# Nanobody design against a Bradyrhizobium AraC family transcriptional regulator

Target sequence: MKWKGRHADIMARFEEALAVRNEGHLNLSGLCATIGVPERTLRLCCAEFLGISPGRYHLLRRLNRARSALRRANPDTASVSEIARDHQFTELGRFAVAYRAVFGETPSSTLRRVSNGTE

Starting nanobody (numbered sequentially along the chain): QVQLVESGGGLVQPGGSLRLSCAASGFNIINFLMGWYRQAPGKQRELVARFGLDVPTKYADSVKGRFTISGDNAKNTVYLQMNSLKPEDTAVYYCNARGFALDPSFKLVEYWGQGTQVTVSS

A model of the two together, with the target as the first chain:
């Protein structure tokens, strides 16, 4: 699906700013200053088109990148905690809960390439 | 492979009720903005109801108080309970999902069902 119009431009700039910063904490006011829009505008754009907050978009992006890293990693030498920290998750328990809620499997299952569930 | 399969449509008298179902596969509905849209002949497709994690449930003004959207995460299914049906509710009803491809692309994706006909005879 393609974004259209000025909201697509806002989302593209938001995505670019997140990629450059690669931070665990979402500094929304700083990001909005960087991309040149009010916080309210970004929140409305995310809510109306995606039904999520900028914070949740940031979380999903980091979780998806962590999953990609887990899938590429050598299960004999890599650890879930190390990969979580590489993606700015400081609390392993919270990471595992969020990860399972989004992907339907544990980070350990992804690393070992073992599916736990309906997939 | 993503699928949205609607069911529950049919012919009903004014004042009657129907319950539409949308069974999703290939993604978890909890991660998506889920909605029902409808299209009557010669009209544009319009939002009926939608819900997601970070937003309040939204209804078209024409259906408020009569229709209820809900989800069953265990069955990965979204419902539209339609009460007090009127002839103007006659349309094809479509299930919709918006969210992100959970692969390296992380692209916005949108999925549509095939539609289910609702006919309210006057």
């Amino acid at each position: 699906m393609k974004w259209k119009g000025r909201h697509a431009d806002i989302m593209a700039r938001f995505e670019e700013a997140l990629a450059v910063r690669n931070e665990g904490h979402l500094n929304l006011s700083g990001l909005c200053a960087t991309i040149g829009v009010p916080e309210r505008t970004l929140r409305l754009c995310c809510a109306e088109f995606l039904g999520i907050s900028p914070g949740r978009y940031h979380l999903l992006r980091r979780l998806n990148r962590a999953r990609s890293a887990l899938r590429r990693a050598n299960p004999d030498t890599a650890s879930v905690s190390e990969i979580a920290r590489d993606h700015q998750f400081t609390e392993l328990g919270r990471f595992a809960v969020a990860y399972r809620a989004v992907f339907g499997e544990t980070p350990s299952s992804t690393l070992r390439r073992v599916s736990n569930g309906t997939e | 492979q993503v699928q949205l399969v609607e069911s529950g449509g049919g012919l009903v008298q004014p004042g009657g009720s129907l319950r539409l179902s949308c069974a999703a596969s290939g993604f978890n509905i909890i991660n998506f903005l889920m909605g029902w849209y409808r299209q009557a002949p010669g009209k544009q497709r319009e939002l009926v109801a939608r819900f997601g994690l970070d937003v309040p449930t939204k209804y078209a003004d024409s259906v408020k108080g009569r229709f209820t959207i809900s989800g069953d995460n265990a069955k990965n299914t979204v419902y539209l309970q339609m009460n007090s049906l009127k002839p103007e509710d006659t349309a094809v009803y479509y299930c919709n999902a918006r969210g992100f491809a959970l692969d390296p692309s992380f692209k916005l994706v949108e999925y549509w069902g095939q539609g289910t006909q609702v006919t309210v005879s006057s």

All structures and outcomes here are computed predictions, and binding was never measured.

## Round 1: G52->D, D54->N

Together, the CDR2 replacements G52->D and D54->N ranked far worse than the starting design. Binder G52 had grazed target G51, while D54 had hydrogen-bonded to the target's G51 backbone and S53. The variant could not be placed reliably, so any explanation is tentative, but a charged side chain replacing glycine may have crowded this close approach.

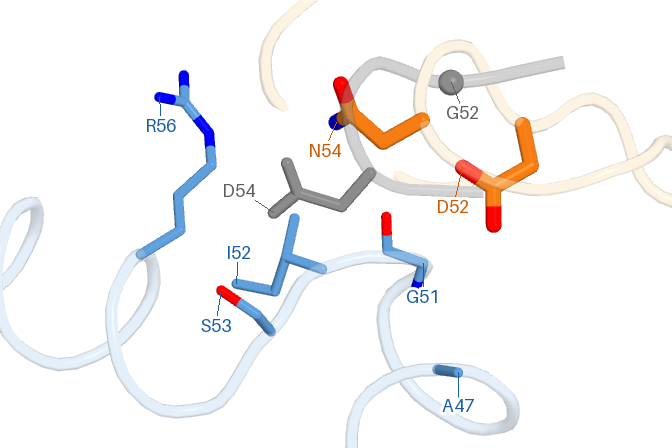
G52->D and D54->N near target G51, S53 and R56, with old side chains gray, new ones orange and target residues blue. In every panel, a dashed line is a polar contact in that particular model; a bond that most other predictions lack is treated as absent in the text.

## Round 2: R50->Y, F106->L, L108->I

R50->Y in CDR2, with F106->L and L108->I in CDR3, ranked worse. Tyrosine touched target E48 but could not reproduce arginine's salt bridge. The smaller L106 kept target R61 and N64 while losing Y57 and L60, and I108 traded target W3 for F49. Binder D103 gained a salt bridge to target R71, which apparently did not compensate.

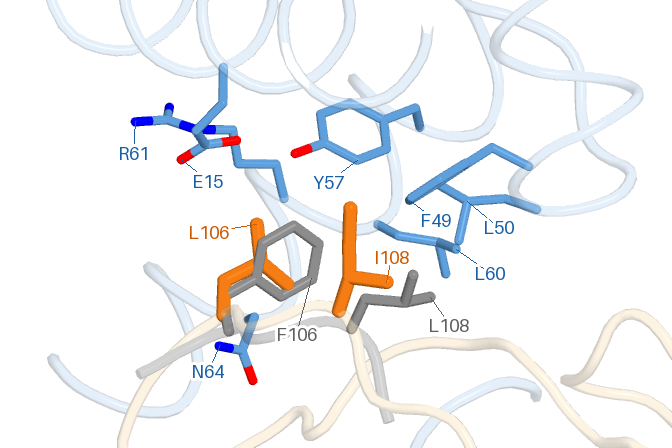
F106->L and L108->I with target F49, L50, Y57, L60, R61 and N64.

## Round 3: L33->H, L102->I

The variant with L33->H in CDR1 and L102->I in CDR3 ranked worse. Histidine retained leucine's contacts with target L50 and G51 and added a hydrogen bond to the G51 backbone. I102 kept target F103 but exchanged V102 for R67. Burying a polar ring or losing a hydrophobic contact may have cost more than the new bond returned.

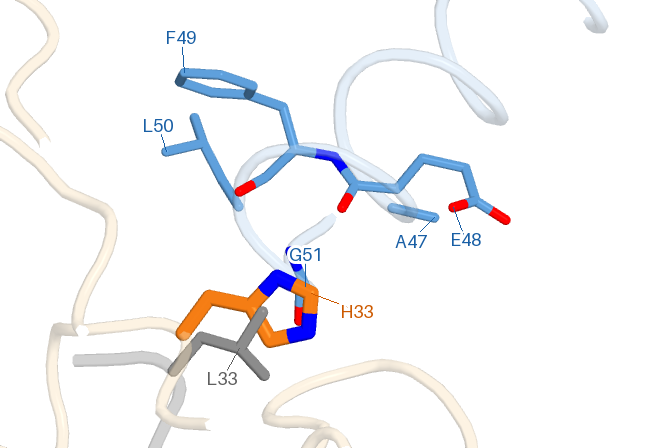
L33->H beside target F49, L50 and G51.

## Round 4: L53->F, F106->Y, L108->M

Combining L53->F, F106->Y and L108->M gave a worse ranking. Binder L53 had rested against target R56, F106 against Y57, L60, R61 and N64, and L108 against W3 and L50. No trustworthy complex emerged, leaving the responsible replacement unclear.

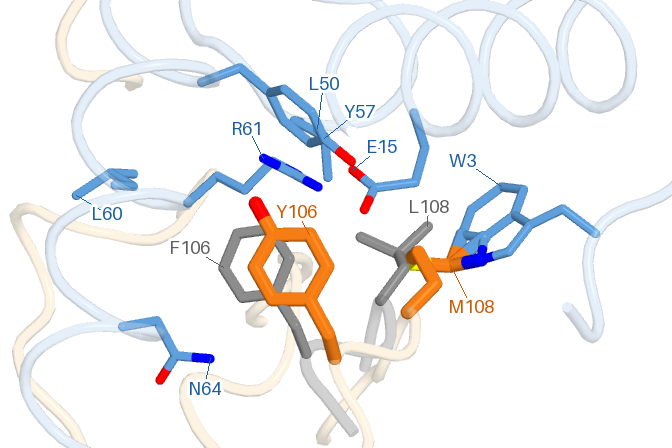
F106->Y and L108->M with target W3, L50, Y57, L60, R61 and N64.

## Round 5: L53->A, V55->A, A101->K

L53->A and V55->A in CDR2, with A101->K in CDR3, left the ranking about level, and the starting sequence remained the working design. A53 gave up target R56 but formed a backbone hydrogen bond with target G51. A55 met target A47 and G51 as valine had, and K101, like alanine, only brushed target N64. Bulk at binder positions 53 and 55 seemed dispensable.

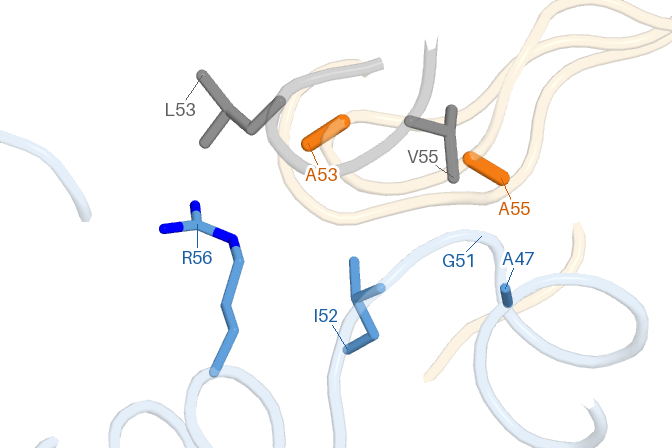
L53->A and V55->A near target A47, G51, I52 and R56.

## Round 6: D54->Y, F106->Y

With D54->Y and F106->Y, the design ranked far worse and had no dependable docked structure. Both positions had been closely engaged, D54 with the target's G51–S53 loop and F106 with the helix spanning Y57 to N64. A large ring plausibly could not preserve the compact aspartate's hydrogen bonding, though the two effects were not separated.

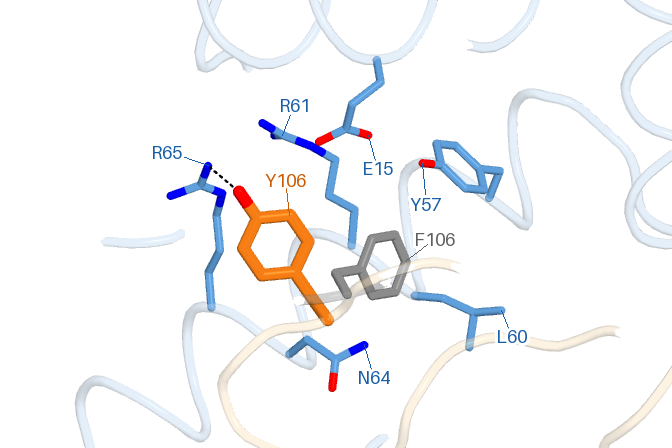
F106->Y near target Y57, L60, R61 and N64.

## Round 7: L53->P, V55->A

The CDR2 pair L53->P and V55->A ranked better and became the working design. Proline kept leucine's contact with target R56 and added G51 and I52. Alanine still lay against target A47 and G51, now with a backbone hydrogen bond to G51, while binder L108 lost target L50. A stiffer, less bulky CDR2 probably sat closer to the target loop, although neither replacement was tried alone.

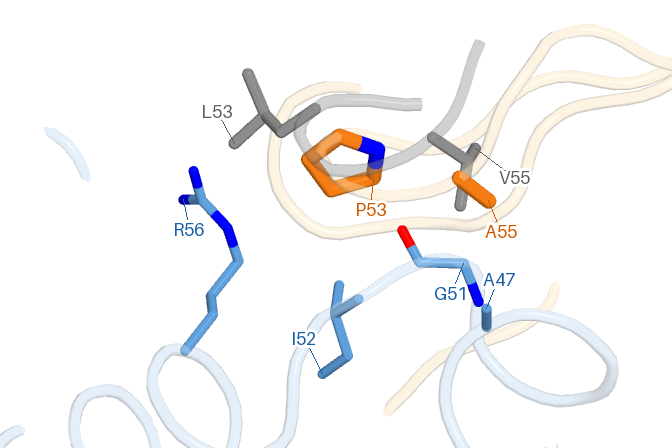
L53->P and V55->A with target A47, G51, I52 and R56.

## Round 8: I30->E, L33->Q, D54->E

I30->E and L33->Q in CDR1, plus D54->E, ranked worse than the new working design. E30 lost isoleucine's faint contact with target A101, while Q33 added a hydrogen bond to the target's E48 backbone. The longer E54 kept its hydrogen bonds but lacked the salt bridge that D54 made to target R56 in the working design. Binder R50 also lost its salt bridge to target E48, so weaker charge pairing may have contributed.

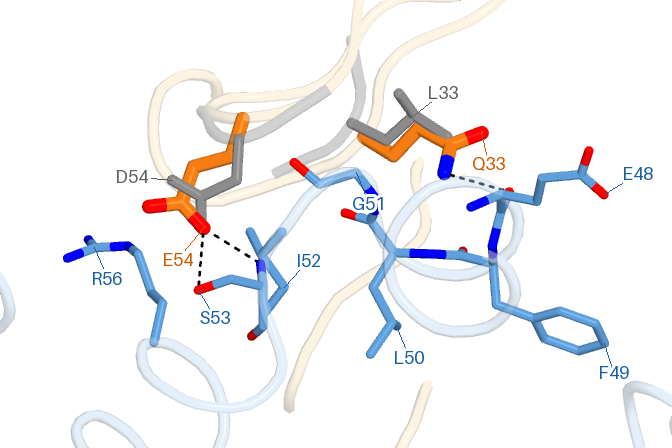
L33->Q and D54->E with target E48, L50, G51, S53 and R56.

## Round 9: F100->Y, F106->Y

The ranking was worse after F100->Y and F106->Y in CDR3. Y100 kept target Y57 but moved from L50 to L60 and R61. Y106 left target Y57 and L60, retaining R61 and N64 and reaching R65. Neither new hydroxyl formed a hydrogen bond with the target, so the rings seemed to have shifted without polar compensation.

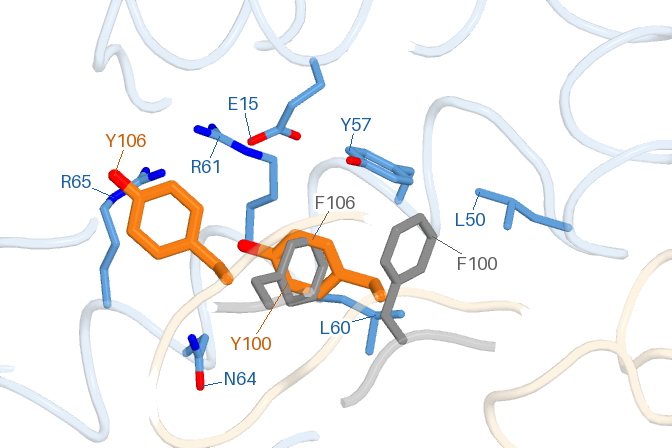
F100->Y and F106->Y with target L50, Y57, L60, R61, N64 and R65.

## Round 10: A55->V, L102->V, L108->M

A55->V, L102->V and L108->M together ranked worse. Restoring valine at binder position 55 removed the backbone hydrogen bond to target G51, consistent with a branched side chain holding the loops apart. V102 touched target F103 as leucine had. M108 reached beyond target W3 to M1 and L50, but this wider contact did not rescue the combination.

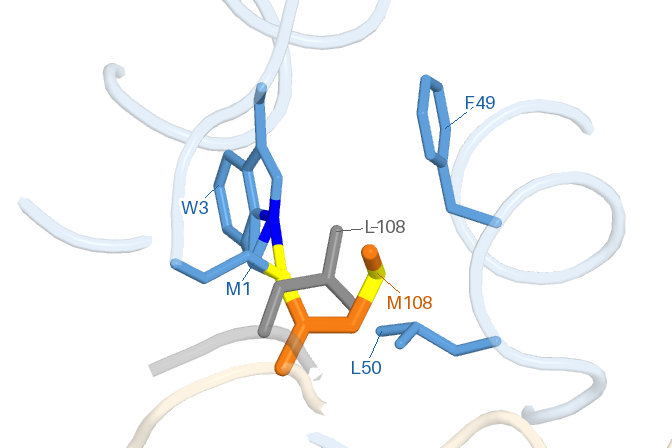
L108->M near target M1, W3 and L50.

## Round 11: A55->T, F106->G

A far worse ranking followed A55->T and F106->G, and the model could not settle on a complex. Threonine put branching where alanine had nestled against target A47 and G51. Glycine removed the ring that had covered target Y57, L60, R61 and N64, and likely loosened CDR3. Either could have contributed.

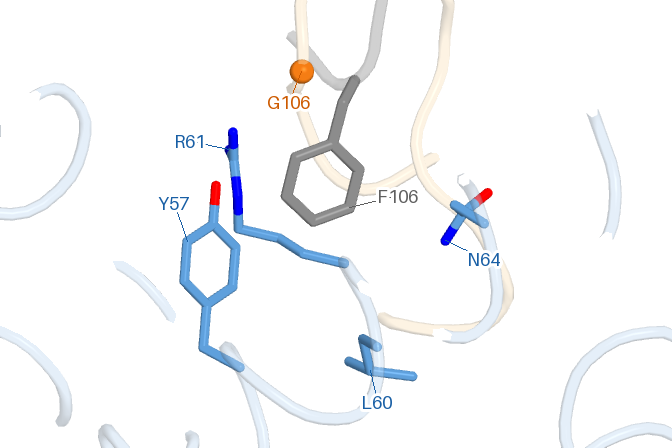
F106->G with target Y57, L60, R61 and N64.

## Round 12: L33->Y, D54->N

Pairing L33->Y with D54->N ranked worse. Y33 added target F49 to leucine's contacts with L50 and G51. The neutral N54 only skimmed the target, without aspartate's hydrogen bonds or its salt bridge to R56. Binder P53 also lost target I52 and R56, suggesting that CDR2 had lifted away despite added contacts in CDR3.

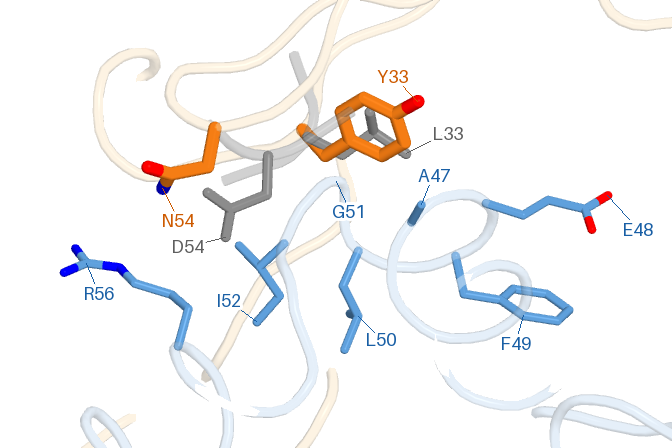
L33->Y and D54->N near target F49, L50, G51, I52 and R56.

## Round 13: G52->T, D103->Y, F106->W

G52->T in CDR2, with D103->Y and F106->W in CDR3, ranked worse. T52 hydrogen-bonded to the target's G51 backbone, and Y103 bonded to target R71 in place of the D103 backbone link to N64. W106 kept phenylalanine's contacts and added a hydrogen bond to target E15. Binder D54, however, lost its hydrogen bond to the target's S53 side chain, and P53 lost R56, so the gains may have come at CDR2's expense.

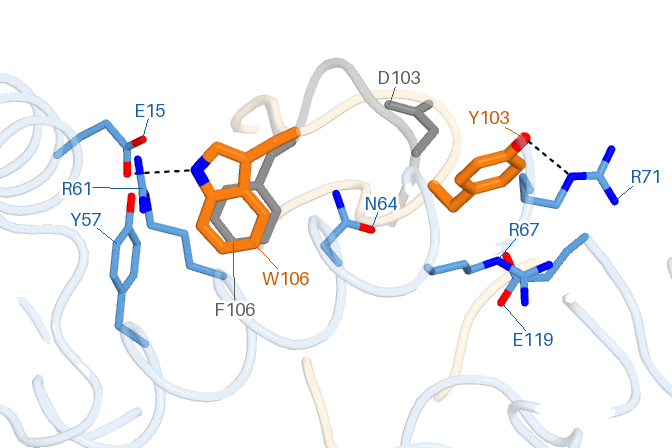
D103->Y and F106->W with target E15, Y57, R61, N64 and R71.

## Round 14: N28->T, D54->E, E110->H

The combination of N28->T in CDR1, D54->E and E110->H in CDR3 ranked worse. T28 lost asparagine's slight contact with target A101 and V102, and H110 left target M1 to graze F49. As in round 8, E54 made no salt bridge to target R56, and binder P53 lost that residue too. The repetition suggested that side-chain length mattered at position 54 as well as charge.

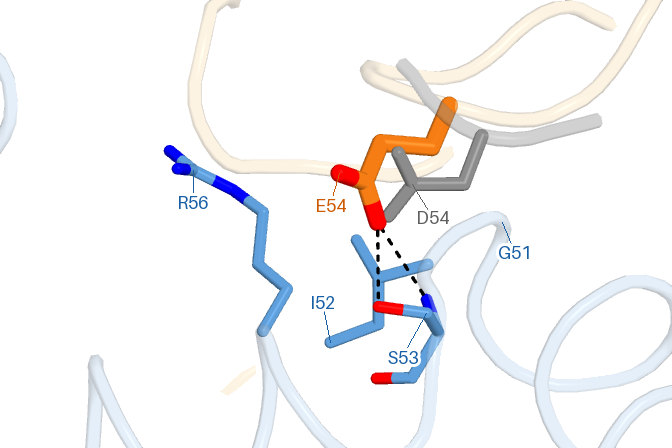
D54->E beside target G51, I52, S53 and R56.

## Round 15: K58->M, L102->Y

With K58->M in CDR2 and L102->Y, the design ranked worse. Methionine lost lysine's marginal contact with target E48, and Y102 added target N64 while keeping F103. Binder D103 swapped its backbone bond to target N64 for a salt bridge to R67, and the binder's R50 and P53 lost target E48 and R56, respectively. These scattered changes pointed to no single cause.

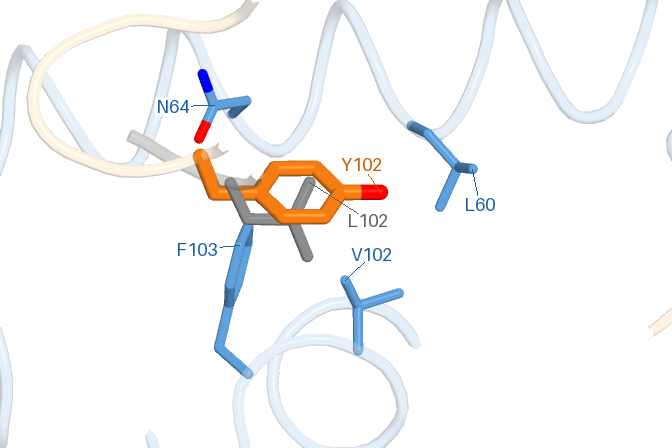
L102->Y near target N64, V102 and F103.

## Round 16: I30->Q, R50->H, F100->Y

I30->Q, R50->H and F100->Y ranked far better and were all carried forward. Q30 hydrogen-bonded to the backbone of target A101, which isoleucine had only brushed. Y100 kept phenylalanine's contacts with target L50 and Y57 and, unlike in round 9, hydrogen-bonded to target E15. H50 gave up arginine's salt bridge to target E48, but binder K58 formed one instead. Adding polar bonds while preserving hydrophobic contacts plausibly helped, though no replacement could be credited individually.

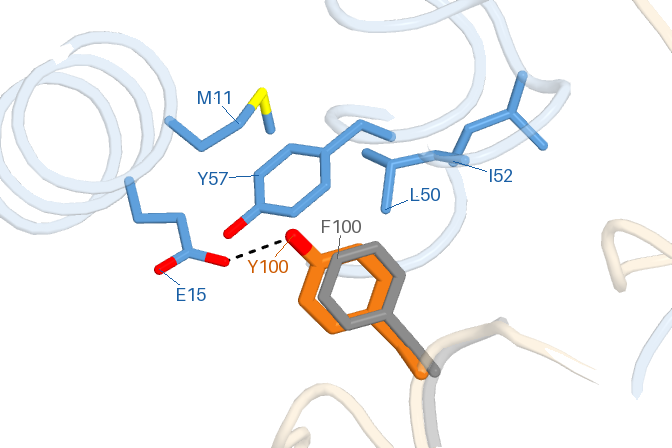
F100->Y with target E15, L50 and Y57.

## Final design and the target's preferences

The best design overall came from round 16 and carried I30->Q, R50->H, L53->P, V55->A and F100->Y. It ranked far better than the start, with moderate confidence in its predicted interface.

Final sequence: QVQLVESGGGLVQPGGSLRLSCAASGFNIQNFLMGWYRQAPGKQRELVAHFGPDAPTKYADSVKGRFTISGDNAKNTVYLQMNSLKPEDTAVYYCNARGYALDPSFKLVEYWGQGTQVTVSS

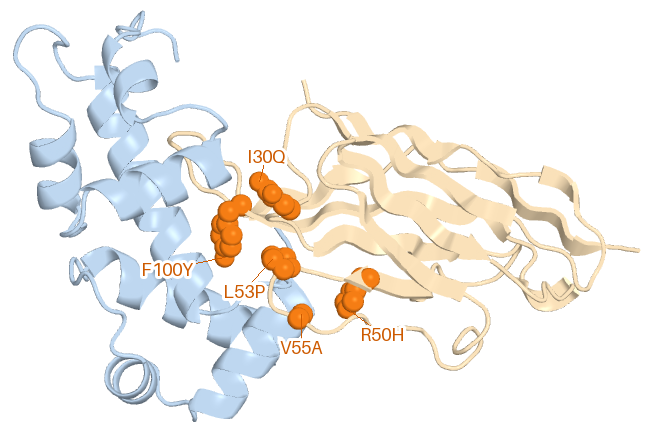
The whole final complex, with the target pale blue, the binder pale orange and side chains that differ from the start as orange spheres.

Because replacements were always tested in groups, preferences at single positions remain inferences. Against the target's G51–S53 loop, the predictions favor a compact CDR2: glycine at 52, proline at 53, alanine at 55, and aspartate at 54 to bond with target S53 and R56. Every variant replacing D54 ranked worse.

In CDR3, they favor phenylalanine at 106 against the target's Y57–N64 helical face, and tyrosine at 100 where its hydroxyl can reach target E15. Leucine suited binder position 33, against target L50 and G51, and position 102, against target F103.

Polar contacts complete the favored interface: binder N28 and Q30 to the backbone of target V102 and A101, R98 to the F49 backbone, and the D103 backbone to target N64. Target E48 paired with a positive side chain, either binder R50 or K58.

The predictions argue against enlarging binder positions 52 and 55, neutralizing or lengthening D54, replacing F106, or adding contacts elsewhere that cost CDR2 its fit against the target loop.